Designing a minibinder against a bacterial carrier domain-containing protein

The target is a carrier domain-containing protein from bacteria, possibly a single domain of it.

Target sequence: MPDRADIVSRLETVFQDTFDDPDLRIHDAMTAADLDDWDSLQHIVLVLAVERAFGVKLNPAEVGKLENVGKMVDLLLEKTARA

Starting binder sequence: QLRYRFKVPLEGKKDFDKLIIESDKFTLTLKRDGNYVELILEGKKGSKLPDKYIAFMKKSAENKYFYLLYQLEIKKGKKYGKISEKSIERFLEL

Every structure and every effect on binding described here comes from computation, not from experiment.

What happens when the starting binder takes S to M at position 60, Y to E at position 67, E to F at position 73 and R to K at position 90?

Result: The variant ranks higher and becomes the template, the design on which further substitutions are made. Binder positions 60 and 67 previously had no steady contact; now M60 reaches target I44 and E67 rests against target P60. F73 stays against target S40 without the glutamate's hydrogen bond. K90 keeps the salt bridge to target D20 but gives up the one to D37. The added packing may outweigh the lost polar bonds, though no substitution can be credited alone.

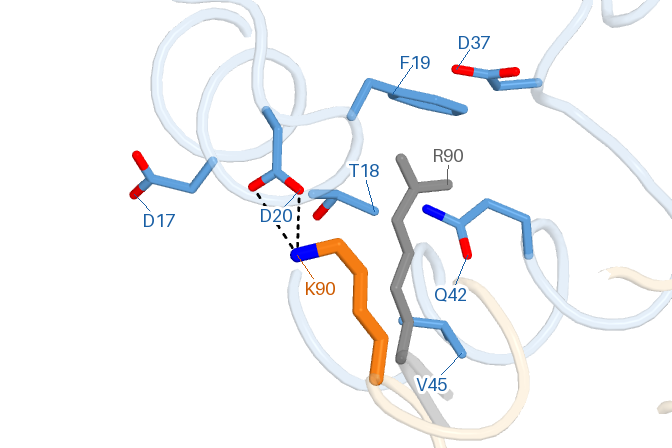
R to K at position 90, with the old side chain in gray, the new one in orange, and target residues including T18, D20 and D37 in blue. These views use one predicted model apiece and draw its polar contacts as dashes; the description keeps to bonds found in a majority of the models.

How does the template respond to M to A at position 60 with F to Y at position 91?

Result: The pair is predicted to be severely damaging, and the template stands. In the template, M60 touches target I44, and F91, in the third helix, lies on target L41, I44 and V45. The variant cannot be placed reliably on the target. Plausibly, alanine leaves a gap or the tyrosine hydroxyl suits this nonpolar patch poorly.

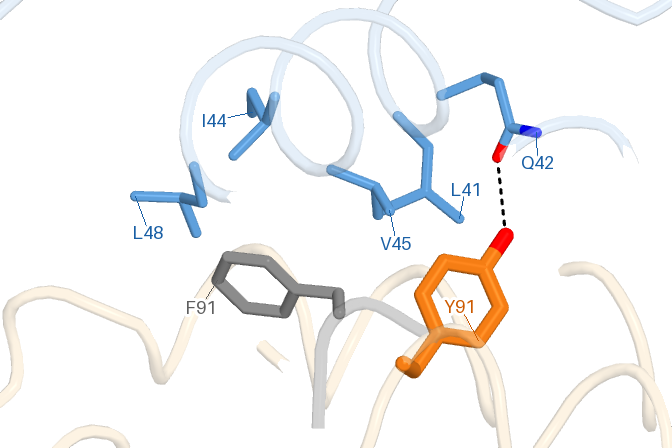
F to Y at position 91, with target L41, I44, V45 and L48.

What about F to D at position 73, K to L at position 82 and L to K at position 94?

Result: This variant ranks lower and is set aside. In the template, F73 and the backbone of K82 meet target S40, while the terminal L94 covers target V45 and L48. A charge beside those two nonpolar side chains could be costly, but the variant's binding geometry is uncertain and the cause stays open.

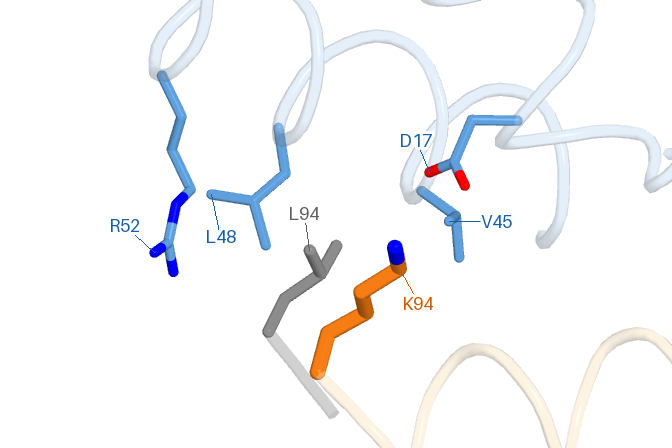
L to K at position 94, with target V45, L48 and R52.

Where does K to R at position 82, combined with S to Q at position 87, leave the design?

Result: The combination is predicted to be advantageous and becomes the template. On the binder's fifth strand, R82 adds a salt bridge to target D37, and its backbone bonds move from target S40 to D39 and L41. Where S87 lay against target L41 and Q42, Q87 hydrogen-bonds to S40 and Q42. These polar links may compensate for binder F56, I88 and F91 leaving target L41, which binder I21 and F73 now touch.

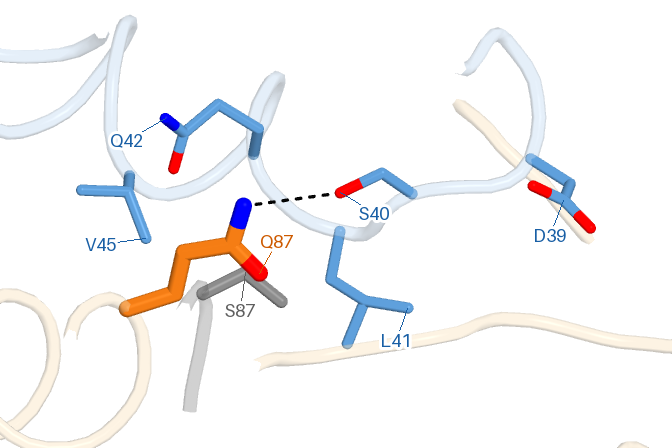
S to Q at position 87, with target D39, S40, L41 and Q42.

What does F to E at position 73 do on its own?

Result: It is predicted to destabilize the complex greatly and is not kept. F73, in the second helix, spans target D39, S40 and L41, whereas E73 touches only S40, with a hydrogen bond. The binder shifts, separating its K64 from target E51 and its E67 from target P60. In this template, the ring appears to help hold the binder in position.

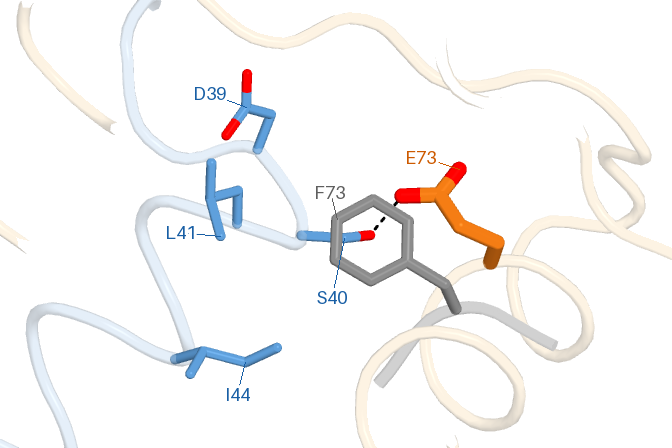
F to E at position 73, with target D39, S40, L41 and I44.

How does the binder fare with K to N at position 64, E to F at position 67, L to A at position 72 and F to N at position 73?

Result: It ranks far lower, so the template is unchanged. The substitutions replace much of the second helix's contact face: K64 pairs with target E51, E67 meets target P60, L72 lies on target H43, I44 and V63, and F73 covers target D39 to L41. No dependable model of the new complex emerges, and the loss cannot be assigned to one position.

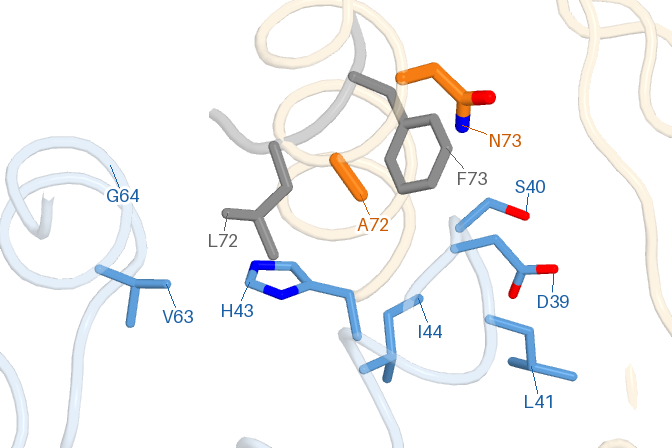
L to A at position 72 and F to N at position 73, with target S40, L41, H43, I44 and V63.

What follows from G to D at position 12 and E to F at position 67?

Result: The pair is predicted to be very harmful and is dropped. Binder position 12, in a loop, has no steady contact with either residue. F67 meets target P60 as E67 does, but the binder moves, and its L72 loses target I44. Either the bulky ring or the loss of a flexible glycine could be responsible.

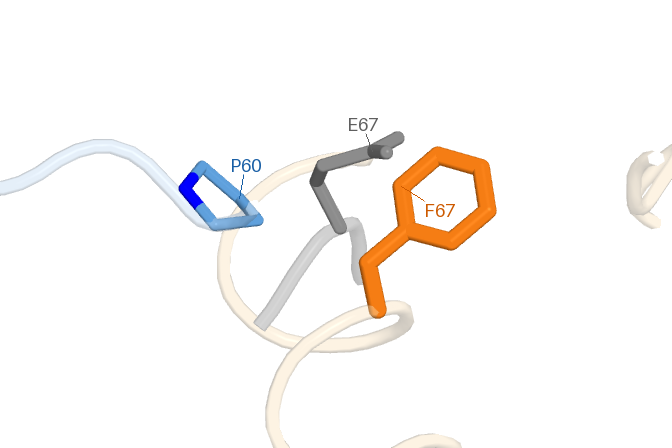
E to F at position 67, with target P60.

What is the effect of L to V at position 72 with F to N at position 73?

Result: The variant ranks lower and is not carried forward. V72 keeps target H43 but exchanges the nonpolar I44 and V63 for D39 and S40. N73 hydrogen-bonds to the backbone of target S40 and no longer reaches D39 or L41. The smaller side chains probably bury less nonpolar surface.

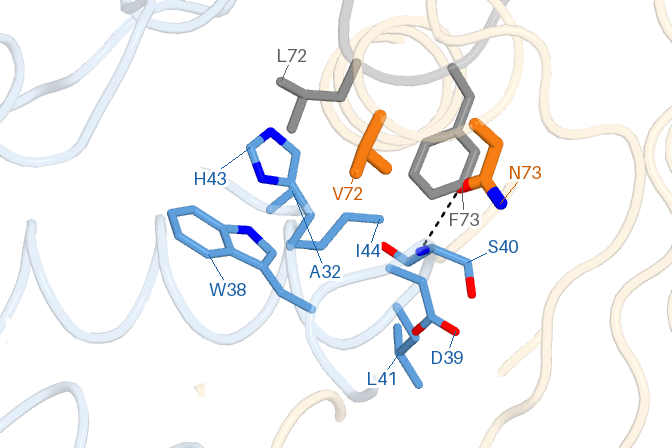
L to V at position 72 and F to N at position 73, with target D39, S40, L41, H43 and I44.

What about L to F at position 72, F to E at position 73 and Q to S at position 87?

Result: Together they are predicted to stabilize the complex, giving a new template. The binder shifts, and F72 lies against target A32, W38, D39, S40 and H43, where L72 met H43, I44 and V63. E73 retains only target S40. S87 replaces the glutamine's hydrogen bonds with one to target D39 and touches L41 and Q42. Since F to E at position 73 alone ranks far lower, its effect seems to depend on context; perhaps a ring at 72 makes one at 73 dispensable.

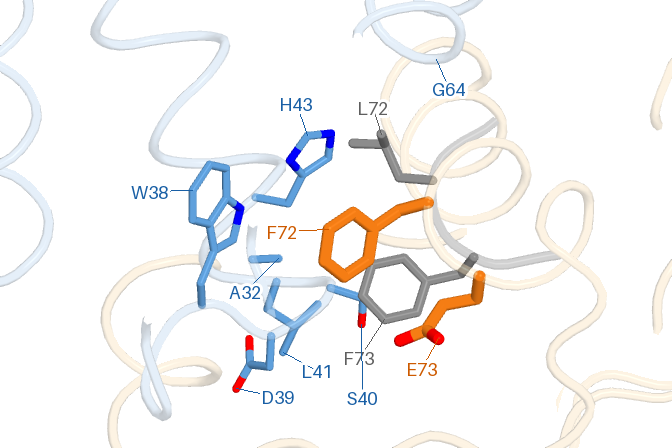
L to F at position 72 and F to E at position 73, with target A32, W38, D39, S40 and H43.

How does this template take F to V at position 72?

Result: The substitution is predicted to be damaging, and F72 stays. Of the target residues around the ring, valine reaches only H43, leaving A32, W38, D39 and S40. As a lone substitution, it supports the idea that the ring's broad coverage matters.

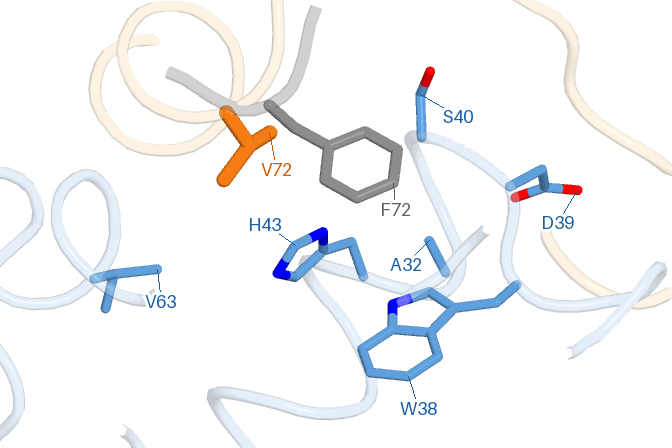
F to V at position 72, with target A32, W38, S40 and H43.

What happens with K to L at position 64?

Result: This variant ranks far lower and is discarded. K64 forms a salt bridge with target E51, while L64 finds no steady partner, and binder L68 also loses target V47. The site appears to reward a positive charge, and leucine offers nothing in its place.

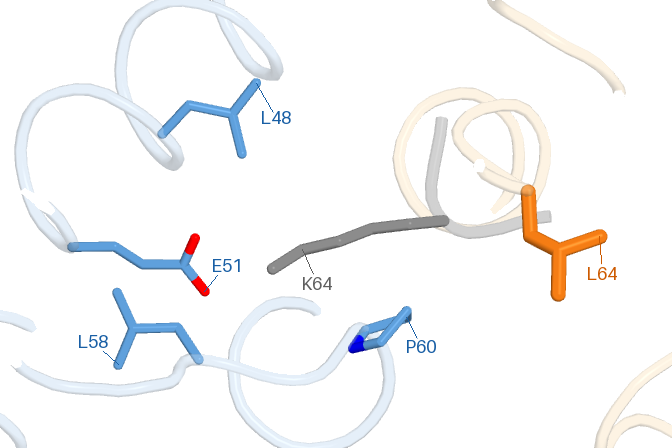
K to L at position 64, with target L48, E51, L58 and P60.

Where does F to L at position 72 rank?

Result: It ranks lower, and the template keeps F72. Leucine touches target S40 and H43 but not A32, W38 or D39, and the salt bridge from binder K64 to target E51 disappears. Being nonpolar seems insufficient here without the ring's size and flat shape.

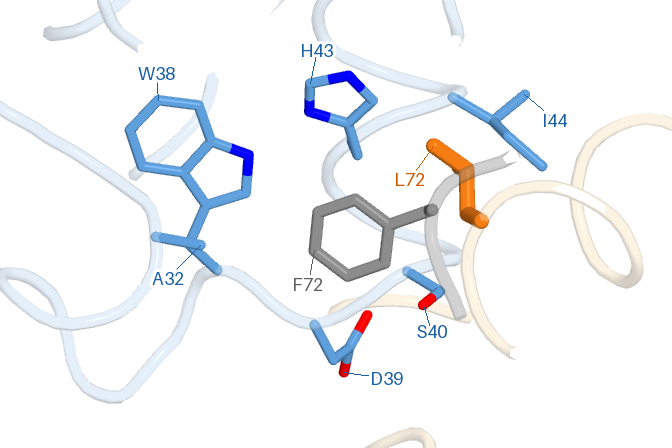
F to L at position 72, with target A32, W38, D39, S40 and H43.

What comes of K to N at position 64, E to F at position 67 and F to R at position 72?

Result: The set is predicted to be harmful and is left behind. N64 loses the salt bridge to target E51, and F67 remains on target P60. R72 touches target S40 and hydrogen-bonds to H43, but misses A32, W38 and D39. The losses at 64 and 72 echo the single substitutions there, although their shares cannot be separated.

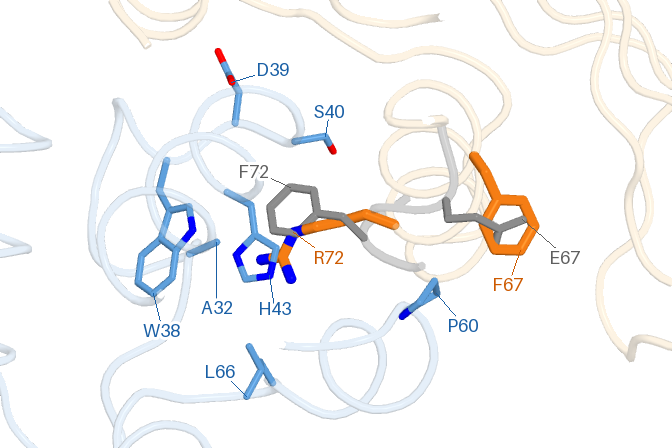
F to R at position 72 and E to F at position 67, with target W38, S40, H43 and P60.

What does Q to M at position 71 do?

Result: It is predicted to destabilize the complex, so Q71 remains. From the second helix, both side chains touch target P60 and G64. Binder F72 and I83 lose target D39 while binder R82 gains it, and these small rearrangements do not clearly explain the outcome.

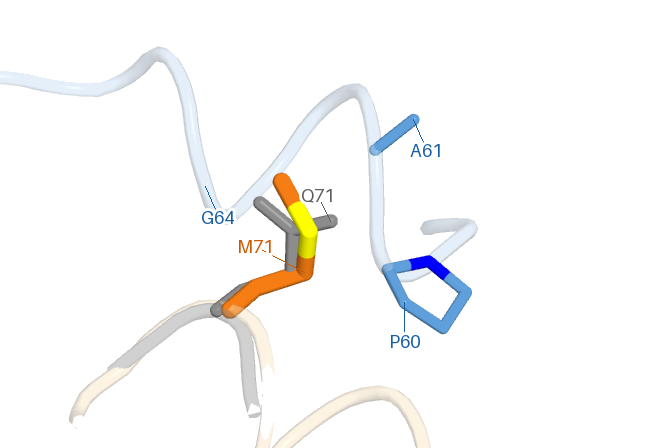
Q to M at position 71, with target P60, A61 and G64.

How does R to K at position 82 compare with the template?

Result: The substitution is predicted to be helpful, and this variant becomes the template. Arginine by now only grazes target D39, and lysine does the same with the same charge. The contacts offer no explanation for the gain.

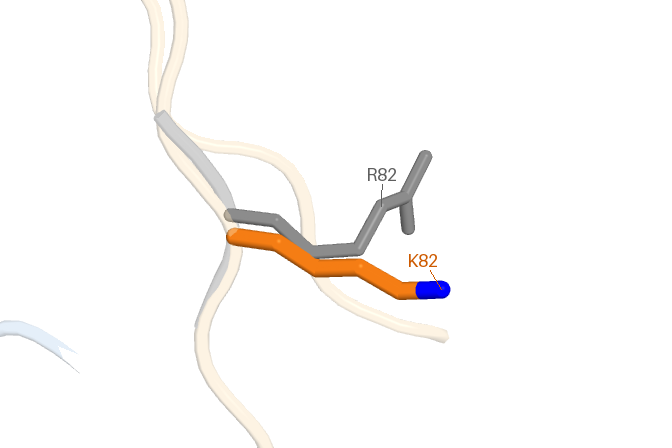
R to K at position 82, with no target residue near enough to be drawn.

What is the effect of Y to E at position 65 with L to V at position 68?

Result: The pair is predicted to be highly damaging and is not adopted. In the second helix, Y65 covers target I44 and L48, and L68 fits among target I44, V47, P60 and V63. Each replacement keeps only I44, and binder K64 loses its salt bridge. Reduced nonpolar packing is a likely cause, perhaps worsened by a new negative charge near target E51.

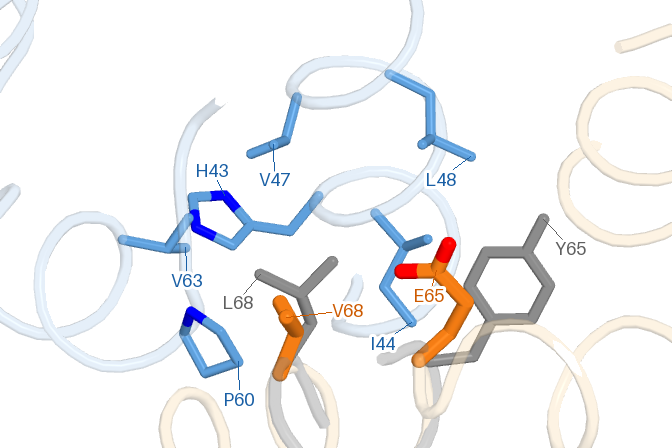
L to V at position 68 and Y to E at position 65, with target I44, V47, L48, P60 and V63.

What happens with I to L at position 21?

Result: The variant ranks lower, and I21 is retained. On the binder's second strand, either residue makes only glancing contact with target S40. Binder Q71 loses target G64, but the contacts leave the result largely unexplained.

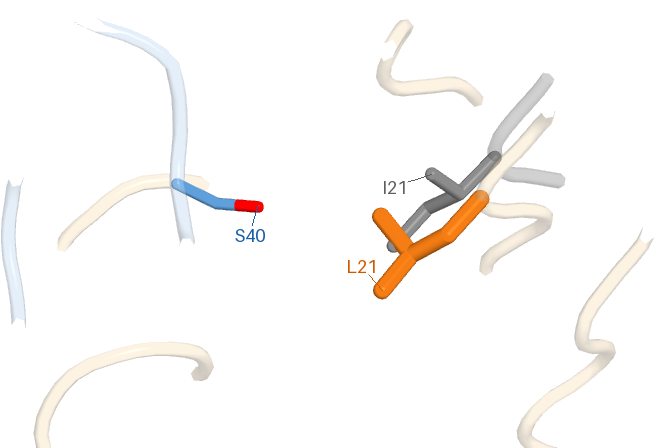
I to L at position 21, with target S40.

The best design overall is the template produced by R to K at position 82. It ranks far higher than the start, and its interface is modelled with confidence. It carries S to M at position 60, Y to E at position 67, L to F at position 72 and R to K at position 90, while positions 73, 82 and 87 have returned to their starting residues.

Final binder sequence: QLRYRFKVPLEGKKDFDKLIIESDKFTLTLKRDGNYVELILEGKKGSKLPDKYIAFMKKMAENKYFELLYQFEIKKGKKYGKISEKSIEKFLEL

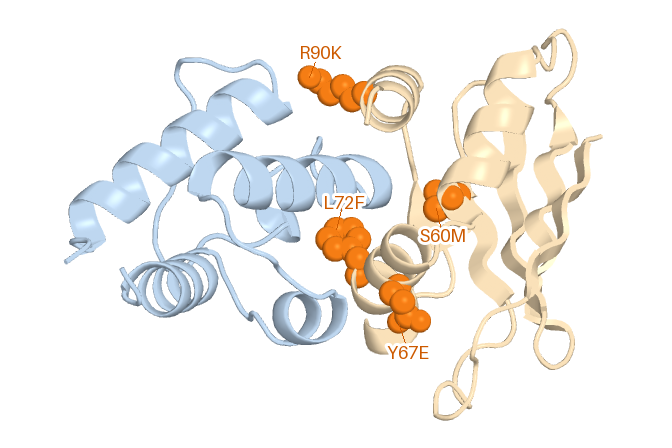
The whole final complex, with the target in pale blue, the binder in pale orange and the side chains that differ from the start as orange spheres.

The predictions favor a binder that covers the target's nonpolar helical face with large nonpolar side chains. Binder F56, M60, I83, I88 and F91 gather around target L41; binder Y65, L68 and F91 share target I44, with L68 extending to target V47, P60 and V63; and binder L94 covers target V45 and L48. Most of these roles rest on modelled contacts or combined substitutions. The evidence is more direct at binder position 72, where phenylalanine reaches target A32 and W38 and outranks both leucine and valine.

Around this core, the predictions favor matched polar partners, most clearly a positive side chain at binder position 64 facing target E51. The best design also pairs its K86 and K90 with target D20 and hydrogen-bonds its S87 to target D39. Binder I21, Q71 and K82 are preferred to the alternatives tested singly, for unclear reasons, and the choice at 73 appears to depend on the surrounding residues. The predictions argue against shrinking binder residue 72 or removing the charge at 64. Less directly, they disfavor shrinking 60 or 68, placing phenylalanine at 67, and bringing charged or polar groups onto the nonpolar face at 65, 91 or 94.